Designing a minibinder against Cas2

The target is the CRISPR-associated endoribonuclease Cas2 from a Chthonomonadales bacterium.

Target sequence: MIPCPSAPTYIIAYDISDDRQRTRLAKMLLDYGDRIQHSVFEADLSDREAATILTDAEPFIGPTDSLRLYALCASCEDRVRSLGRTGPCDASDLLVV

Starting binder: HEGLSDDEAEERFEGYFESFIEAFASESGLSSEEREELIDENYEVALRIFKRKAKQGASEETLRRILLIFLDIALRRFRRRQ

Co-folded model of the target and the binder:
């Protein structure tokens, strides 16, 4: 049986220096998905939910912090969205291909 | 289109993983130690997700993307530690 496409799966990775803010963000993300590694979550998100996470996470992101949402769907637009410290990453260039 | 068995998924993962690590390490100039650190941090998590999606019938493009995502996560963490 072939699974039907539904909400796309995202990997959410963050790097937050302040312990309190990091904990608050993790608690928020538990409403959406599961923690799979230190500061990494997996979640099935609608486009609206992904946008909501970006908006609601913004207060936790300091000047050296970051949060990234990676859509697993290779054909989706906005396959990587981010908050905070942005910059080229060598592997991110490969994600465009 | 049917998903892969566990054994098929693991074989596919190992092939992609070796190819991506080798290509990325060569392009980025990673030392042997840096390559091993990237492998150690991500292998089990990436494999778990890869196998689940492969069994669900995810496209080859999506499966390759899983590995690239975890490589990106690992590399960013590695560079932040420096």
């Amino acid at each position: 049986m072939i699974p039907c496409p539904s909400a796309p799966t995202y990997i959410i990775a963050y790097d937050i220096s302040d312990d309190r803010q990091r904990t608050r963000l993790a608690k928020m993300l538990l409403d959406y998905g599961d923690r799979i590694q230190h500061s990494v979550f997996e979640a099935d998100l609608s486009d609206r939910e992904a946008a909501t996470i970006l908006t609601d996470a913004e207060p936790f992101i300091g000047p050296t912090d970051s949060l990234r949402l990676y859509a697993l769907c290779a054909s989706c637009e906005d396959r990587v969205r981010s908050l905070g410290r942005t910059g080229p990453c060598d592997a991110s260039d490969l994600l465009v291909v | 289109h049917e998903g892969l068995s566990d054994d098929e998924a693991e074989e596919r993962f190992e092939g992609y993983f070796e190819s991506f690590i080798e290509a990325f390490a060569s392009e980025s100039g990673l030392s042997s130690e840096e390559r091993e650190e990237l492998i150690d941090e991500n292998y089990e998590v990436a494999l778990r997700i890869f196998k689940r999606k492969a069994k669900q019938g995810a496209s080859e493009e999506t499966l390759r993307r899983i590995l690239l995502i975890f490589l990106d996560i690992a590399l960013r963490r590695f560079r932040r530690r420096q």

Every structure and outcome here is a computed prediction, and none comes from an experiment.

1. The first swap is T62D, in the binder's third helix, where threonine only grazes target L72, C73 and A74. Predicted affinity increases. The aspartate hydrogen-bonds to the backbone of A74, probably anchoring a loosely held spot. This design replaces the starting binder as the reference, the best so far, on which each new swap is made.

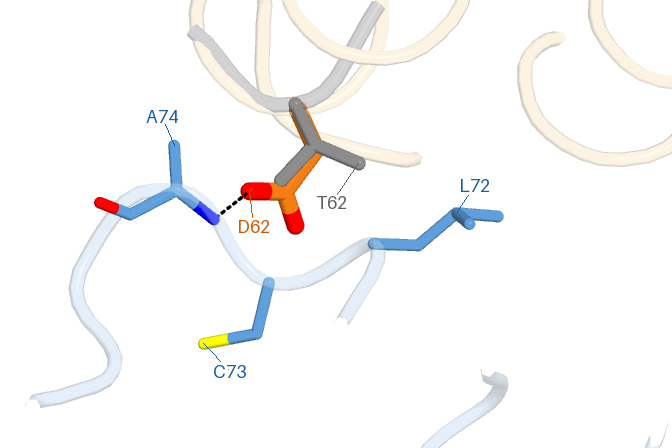
T62D beside target L72, C73 and A74, with the old side chain gray, the new one orange and target residues blue. Here and below, any dashes link polar atoms that lie close in one sampled model; the text follows the consensus of the predictions, so the two can differ.

2. D72Y, also in helix 3, replaces an aspartate that hydrogen-bonds to target Y70 and lies against Y70 and V97. The swap is predicted to destabilize the complex severely and is dropped. Tyrosine meets target L94 instead, which apparently does little to replace the aspartate's hydrogen bond and fit.

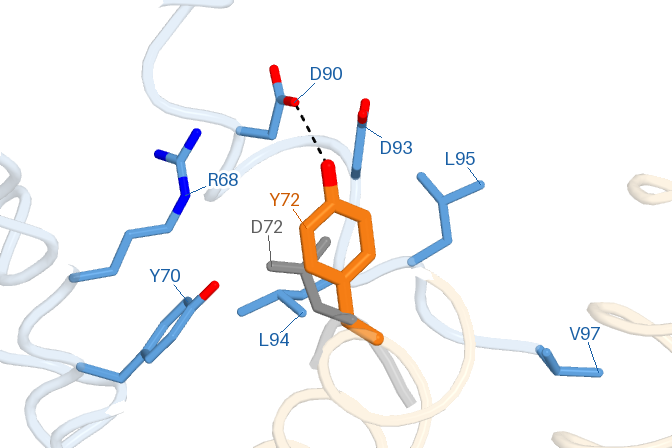
D72Y with target R68, Y70, L94 and V97 among its neighbors.

3. D72K reverses the charge of that same partner of target Y70. This is computed to be highly unfavorable, so the aspartate stays. Lysine gives up Y70 and V97 to rest against target D93, and a positive charge is probably ill suited to a site near target R68.

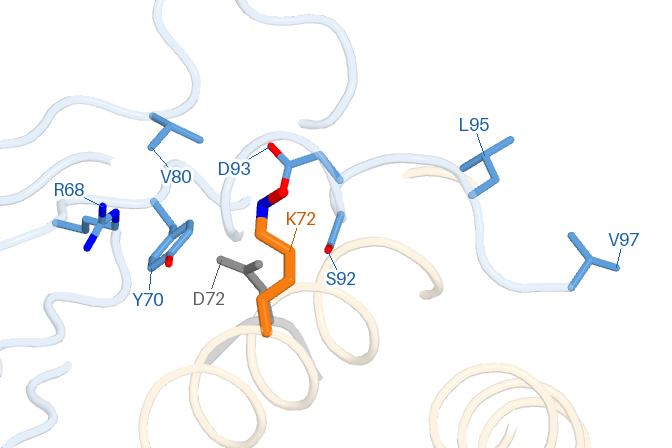
D72K near target R68, Y70, D93 and V97.

4. L71K changes a helix 3 leucine that just brushes target L95. Predicted affinity decreases, and the swap is discarded. Lysine hardly reaches target D93, while binder F24 loses target L95 and binder D72 loses target V97. The leucine may help to seat the target's hydrophobic tail indirectly.

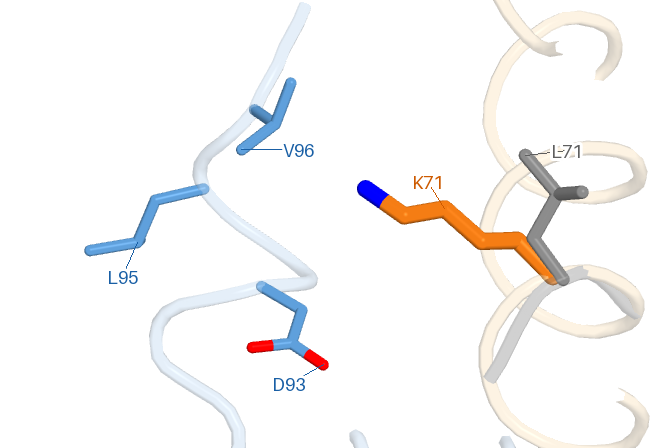
L71K with target D93, L95 and V96.

5. R77F puts an aromatic ring in place of a helix 3 arginine that hydrogen-bonds to the backbone of target H38 and S39. The swap is predicted to be harmless but no help, and is not kept. Phenylalanine finds no lasting partner, which suggests that the arginine's bonds to this loop contribute little.

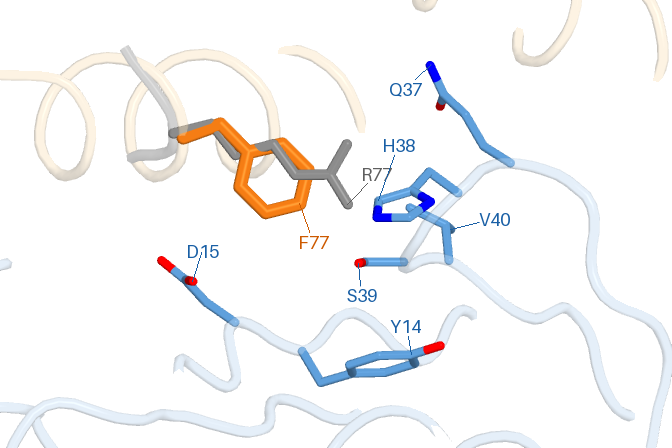
R77F beside target Q37, H38, S39 and V40.

6. In helix 2, E41L replaces a glutamate whose backbone hydrogen-bonds to target Q37. Predicted affinity is essentially unchanged, as is the reference. Leucine keeps the bond, as one might expect of a contact made through the main chain.

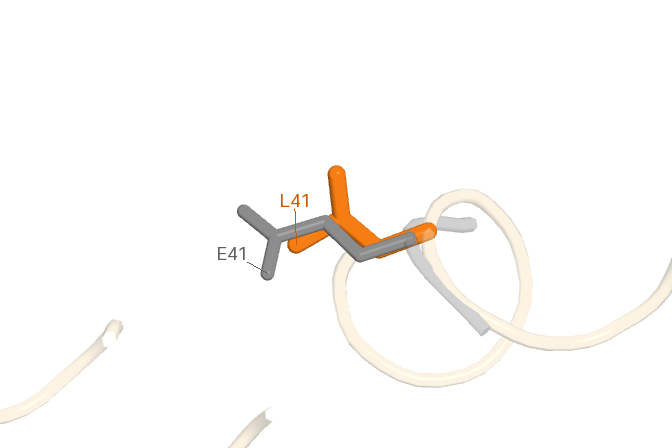
E41L, with no target residue near enough to be drawn.

7. I49K brings a charge to a helix 2 position in light contact with target I11, I36, E42 and L72. The swap is predicted to be very harmful and is rejected. The variant cannot be placed on the target with confidence, so its contacts are unknown. Burying a charge among mostly hydrophobic neighbors is a plausible cause, even with E42 nearby.

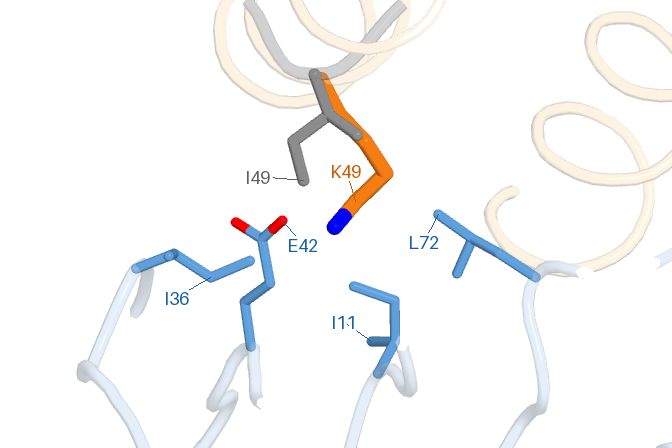
I49K, overlaid on the earlier design's pose, with target I11, I36, E42 and L72.

8. N42Q lengthens a helix 2 asparagine that scarcely reaches target Q37. This is predicted to stabilize the complex, and the variant becomes the reference. Glutamine hydrogen-bonds to Q37, its extra methylene presumably bringing the amide within easier reach. Elsewhere, binder R76 gains a salt bridge with target D90, and binder R77 loses its bond to target S39.

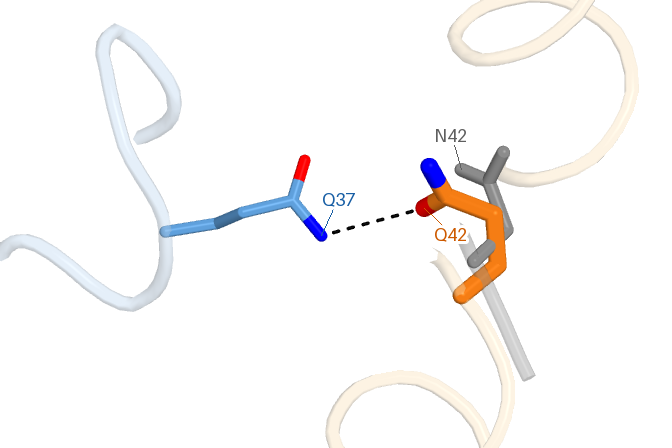
N42Q next to target Q37.

9. I49V trims a methyl group from the binder isoleucine, which now rests against target E42. The change is computed to be neutral, and isoleucine is retained. Valine only skims target I36, E42 and L72. Given the result with lysine, staying nonpolar seems to matter more here than close packing.

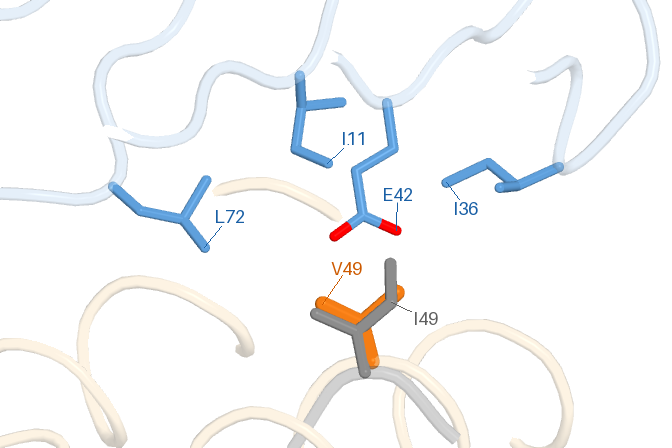
I49V among target I11, I36, E42 and L72.

10. R76M removes a helix 3 arginine that forms a salt bridge with target D90 and lies against target R68 despite their like charges. Predicted affinity falls, so the reference stands. Methionine contacts target A13, Y14, D15 and R68, but this broader packing apparently cannot make up for the salt bridge. Binder R65 and D72 also lose touch with target V97.

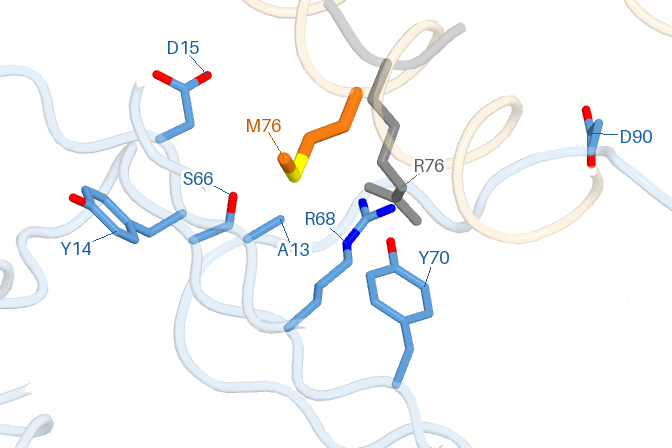
R76M with target A13, Y14, D15, R68 and D90.

11. K53H swaps a helix 2 lysine that hydrogen-bonds to target T9 and sits against T9 and L72. It is predicted to be harmless, with no gain, and is not carried forward. Histidine keeps the packing and bonds to target E42 instead, so one polar contact seems to stand in for the other.

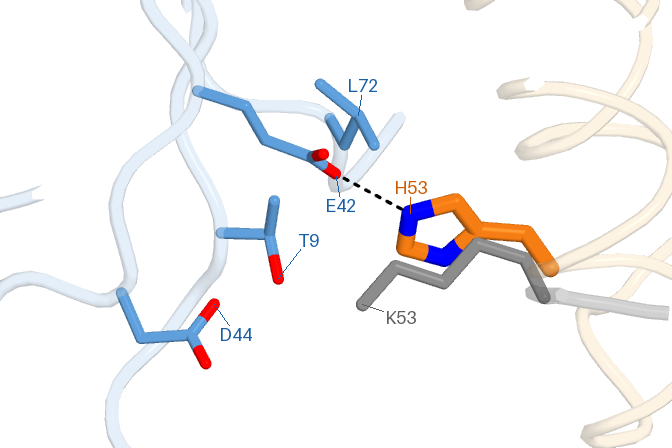
K53H near target T9, E42, D44 and L72.

12. I73T alters a helix 3 isoleucine nestled against A13, V40 and Y70 on the target's sheet. The swap is computed to be unfavorable and is set aside. Threonine makes only glancing contact with these residues, and is probably too small and polar to cover this hydrophobic patch.

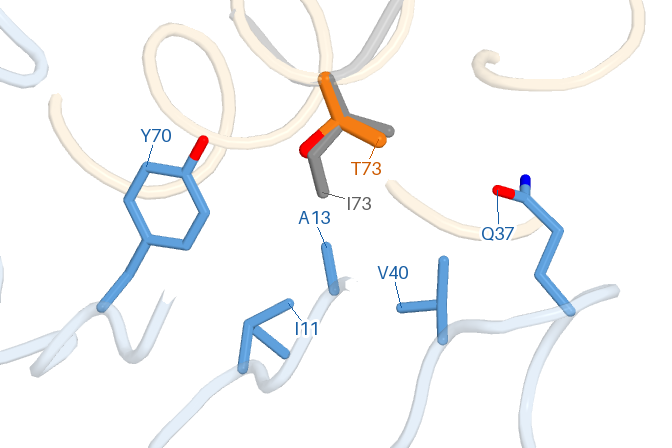
I73T facing target A13, V40 and Y70.

13. D72Q neutralizes the binder aspartate, which in the present reference has a salt bridge with target R68 as well as its contacts with Y70 and V97. Predicted affinity decreases, and the reference holds. Glutamine only brushes target Y70, S92 and D93. Like tyrosine and lysine, it loses the Y70 hydrogen bond, suggesting that the site suits a short acidic side chain.

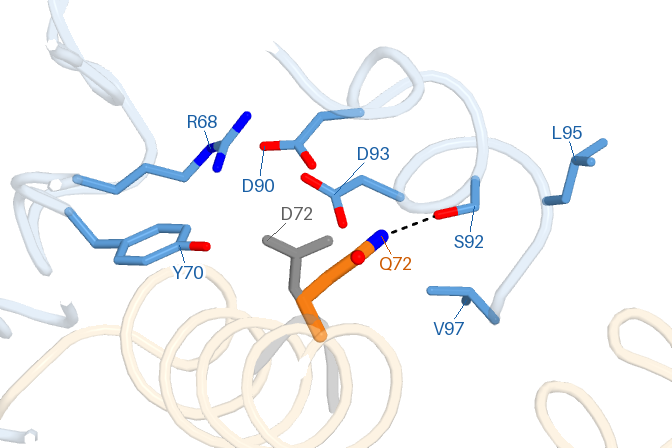
D72Q with target R68, Y70, S92, D93 and V97.

14. R76L puts a branched hydrophobic residue in place of the arginine that pairs with target D90 and leans on R68. This is predicted to be harmful and is not adopted. Leucine still lies against R68, but relieving the like-charge contact seems to be worth less than the lost salt bridge.

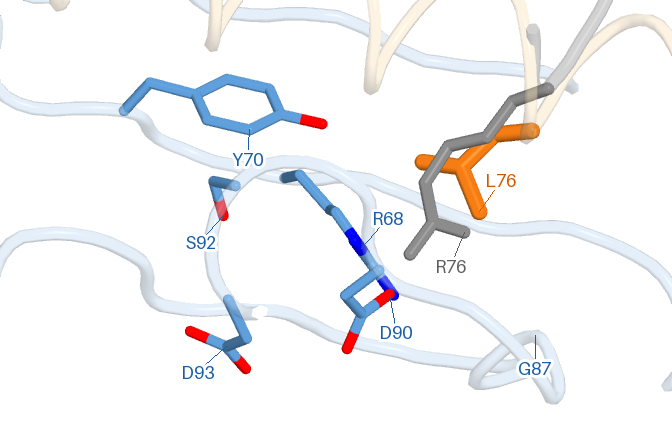
R76L near target R68, Y70 and D90.

15. D62M exchanges the aspartate introduced in step 1, which hydrogen-bonds to the backbone of target A74. The swap is predicted to destabilize the complex, so aspartate remains. Methionine settles against target L72 and C73 without that bond, and binder R65 loses its packing on A74. This edge of the site appears to reward a hydrogen bond over nonpolar bulk.

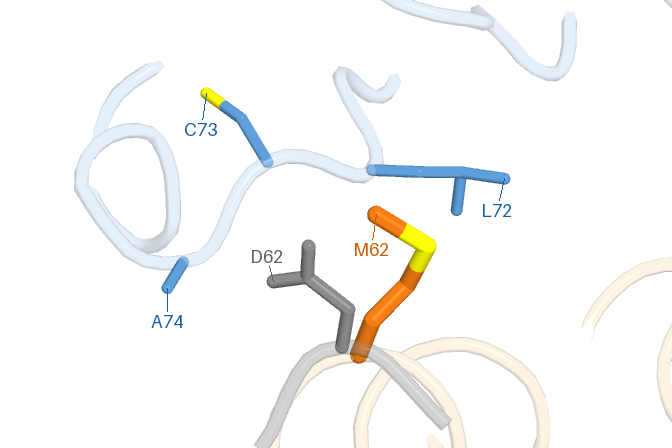
D62M beside target L72, C73 and A74.

16. R65K keeps the charge of a helix 3 arginine that hydrogen-bonds to the backbone of target A71 and R79 and lies against target L72, A74, R79 and V97. It is computed to be unfavorable and is dropped. Lysine bonds to the backbone of A71 and C73 and retains L72 and A74, but misses R79 and V97. Arginine's longer reach and broad guanidinium probably count for more than charge alone.

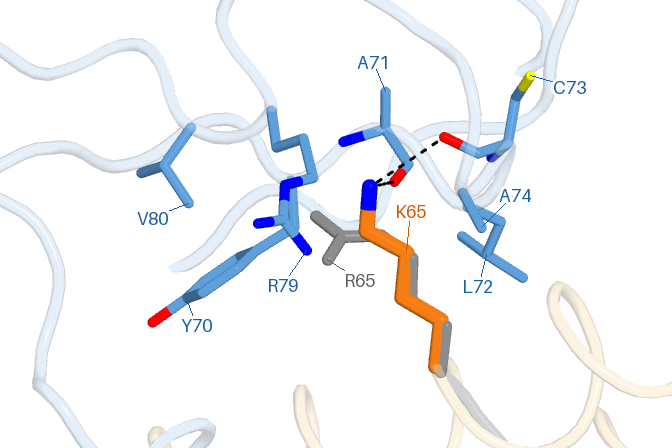
R65K with target A71, L72, C73, A74 and R79.

17. R76I places a beta-branched side chain where the binder arginine meets target R68 and D90. Predicted affinity goes down, leaving the reference as it is. Isoleucine packs only against R68. As with methionine and leucine, both the D90 salt bridge and the contacts of binder R65 and D72 with target V97 vanish, so the arginine may help to hold the target's tail in place.

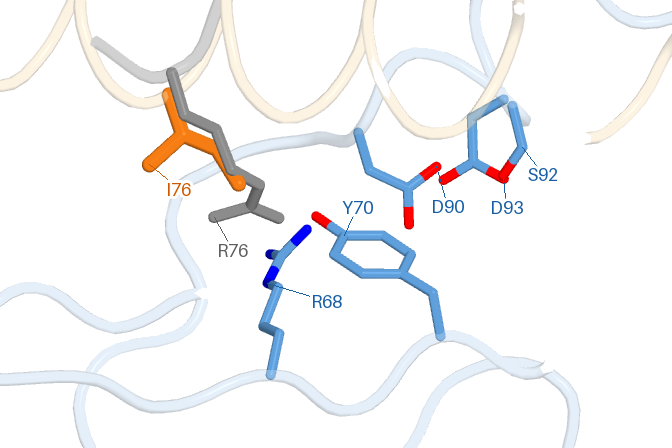
R76I near target R68, Y70 and D90.

18. I69A shortens a helix 3 isoleucine that covers target I11, Y70 and L72. The swap is predicted to be harmful and is not kept. Alanine reaches only Y70, likely leaving a gap in the hydrophobic center of the interface.

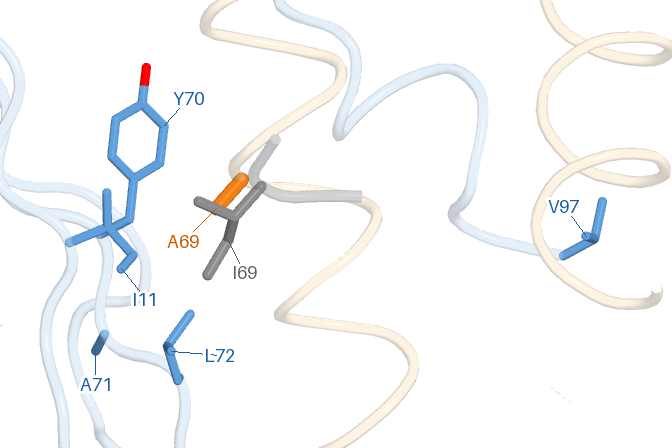
I69A facing target I11, Y70 and L72.

The best design overall is the reference from step 8, carrying T62D and N42Q. It has a confidently modelled interface and higher predicted affinity than the starting binder.

Final binder: HEGLSDDEAEERFEGYFESFIEAFASESGLSSEEREELIDEQYEVALRIFKRKAKQGASEEDLRRILLIFLDIALRRFRRRQ

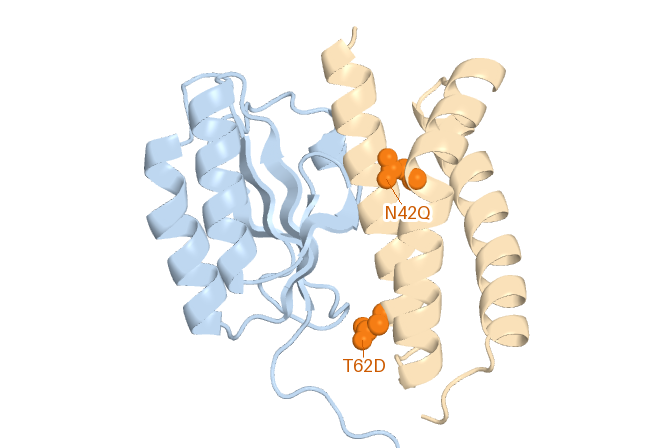
The whole final complex, with the target pale blue, the binder pale orange and the side chains changed from the start as orange spheres.

The predictions favor a binder that covers the target's hydrophobic sheet, around I11, A13, V40, Y70 and L72, with substantial nonpolar side chains such as binder I69 and I73. Binder position 49 accepts isoleucine or valine, and leucine is preferred to lysine at 71. Binder I66 and F70 also pack against the target, though neither is varied here.

Around that core, the predictions favor specific polar partners. On the binder, these are aspartate at 72 for target Y70 and R68, aspartate at 62 for the A74 backbone, glutamine at 42 for Q37, arginine at 65 for the A71 and R79 backbone, and arginine at 76 for D90. Binder positions 41, 53 and 77 tolerate the swaps tried, without predicted gain. The changes to avoid are shrinking binder I69 or I73, trading the polar anchors for hydrophobic packing and, above all, putting lysine at 49 or lysine or tyrosine at 72.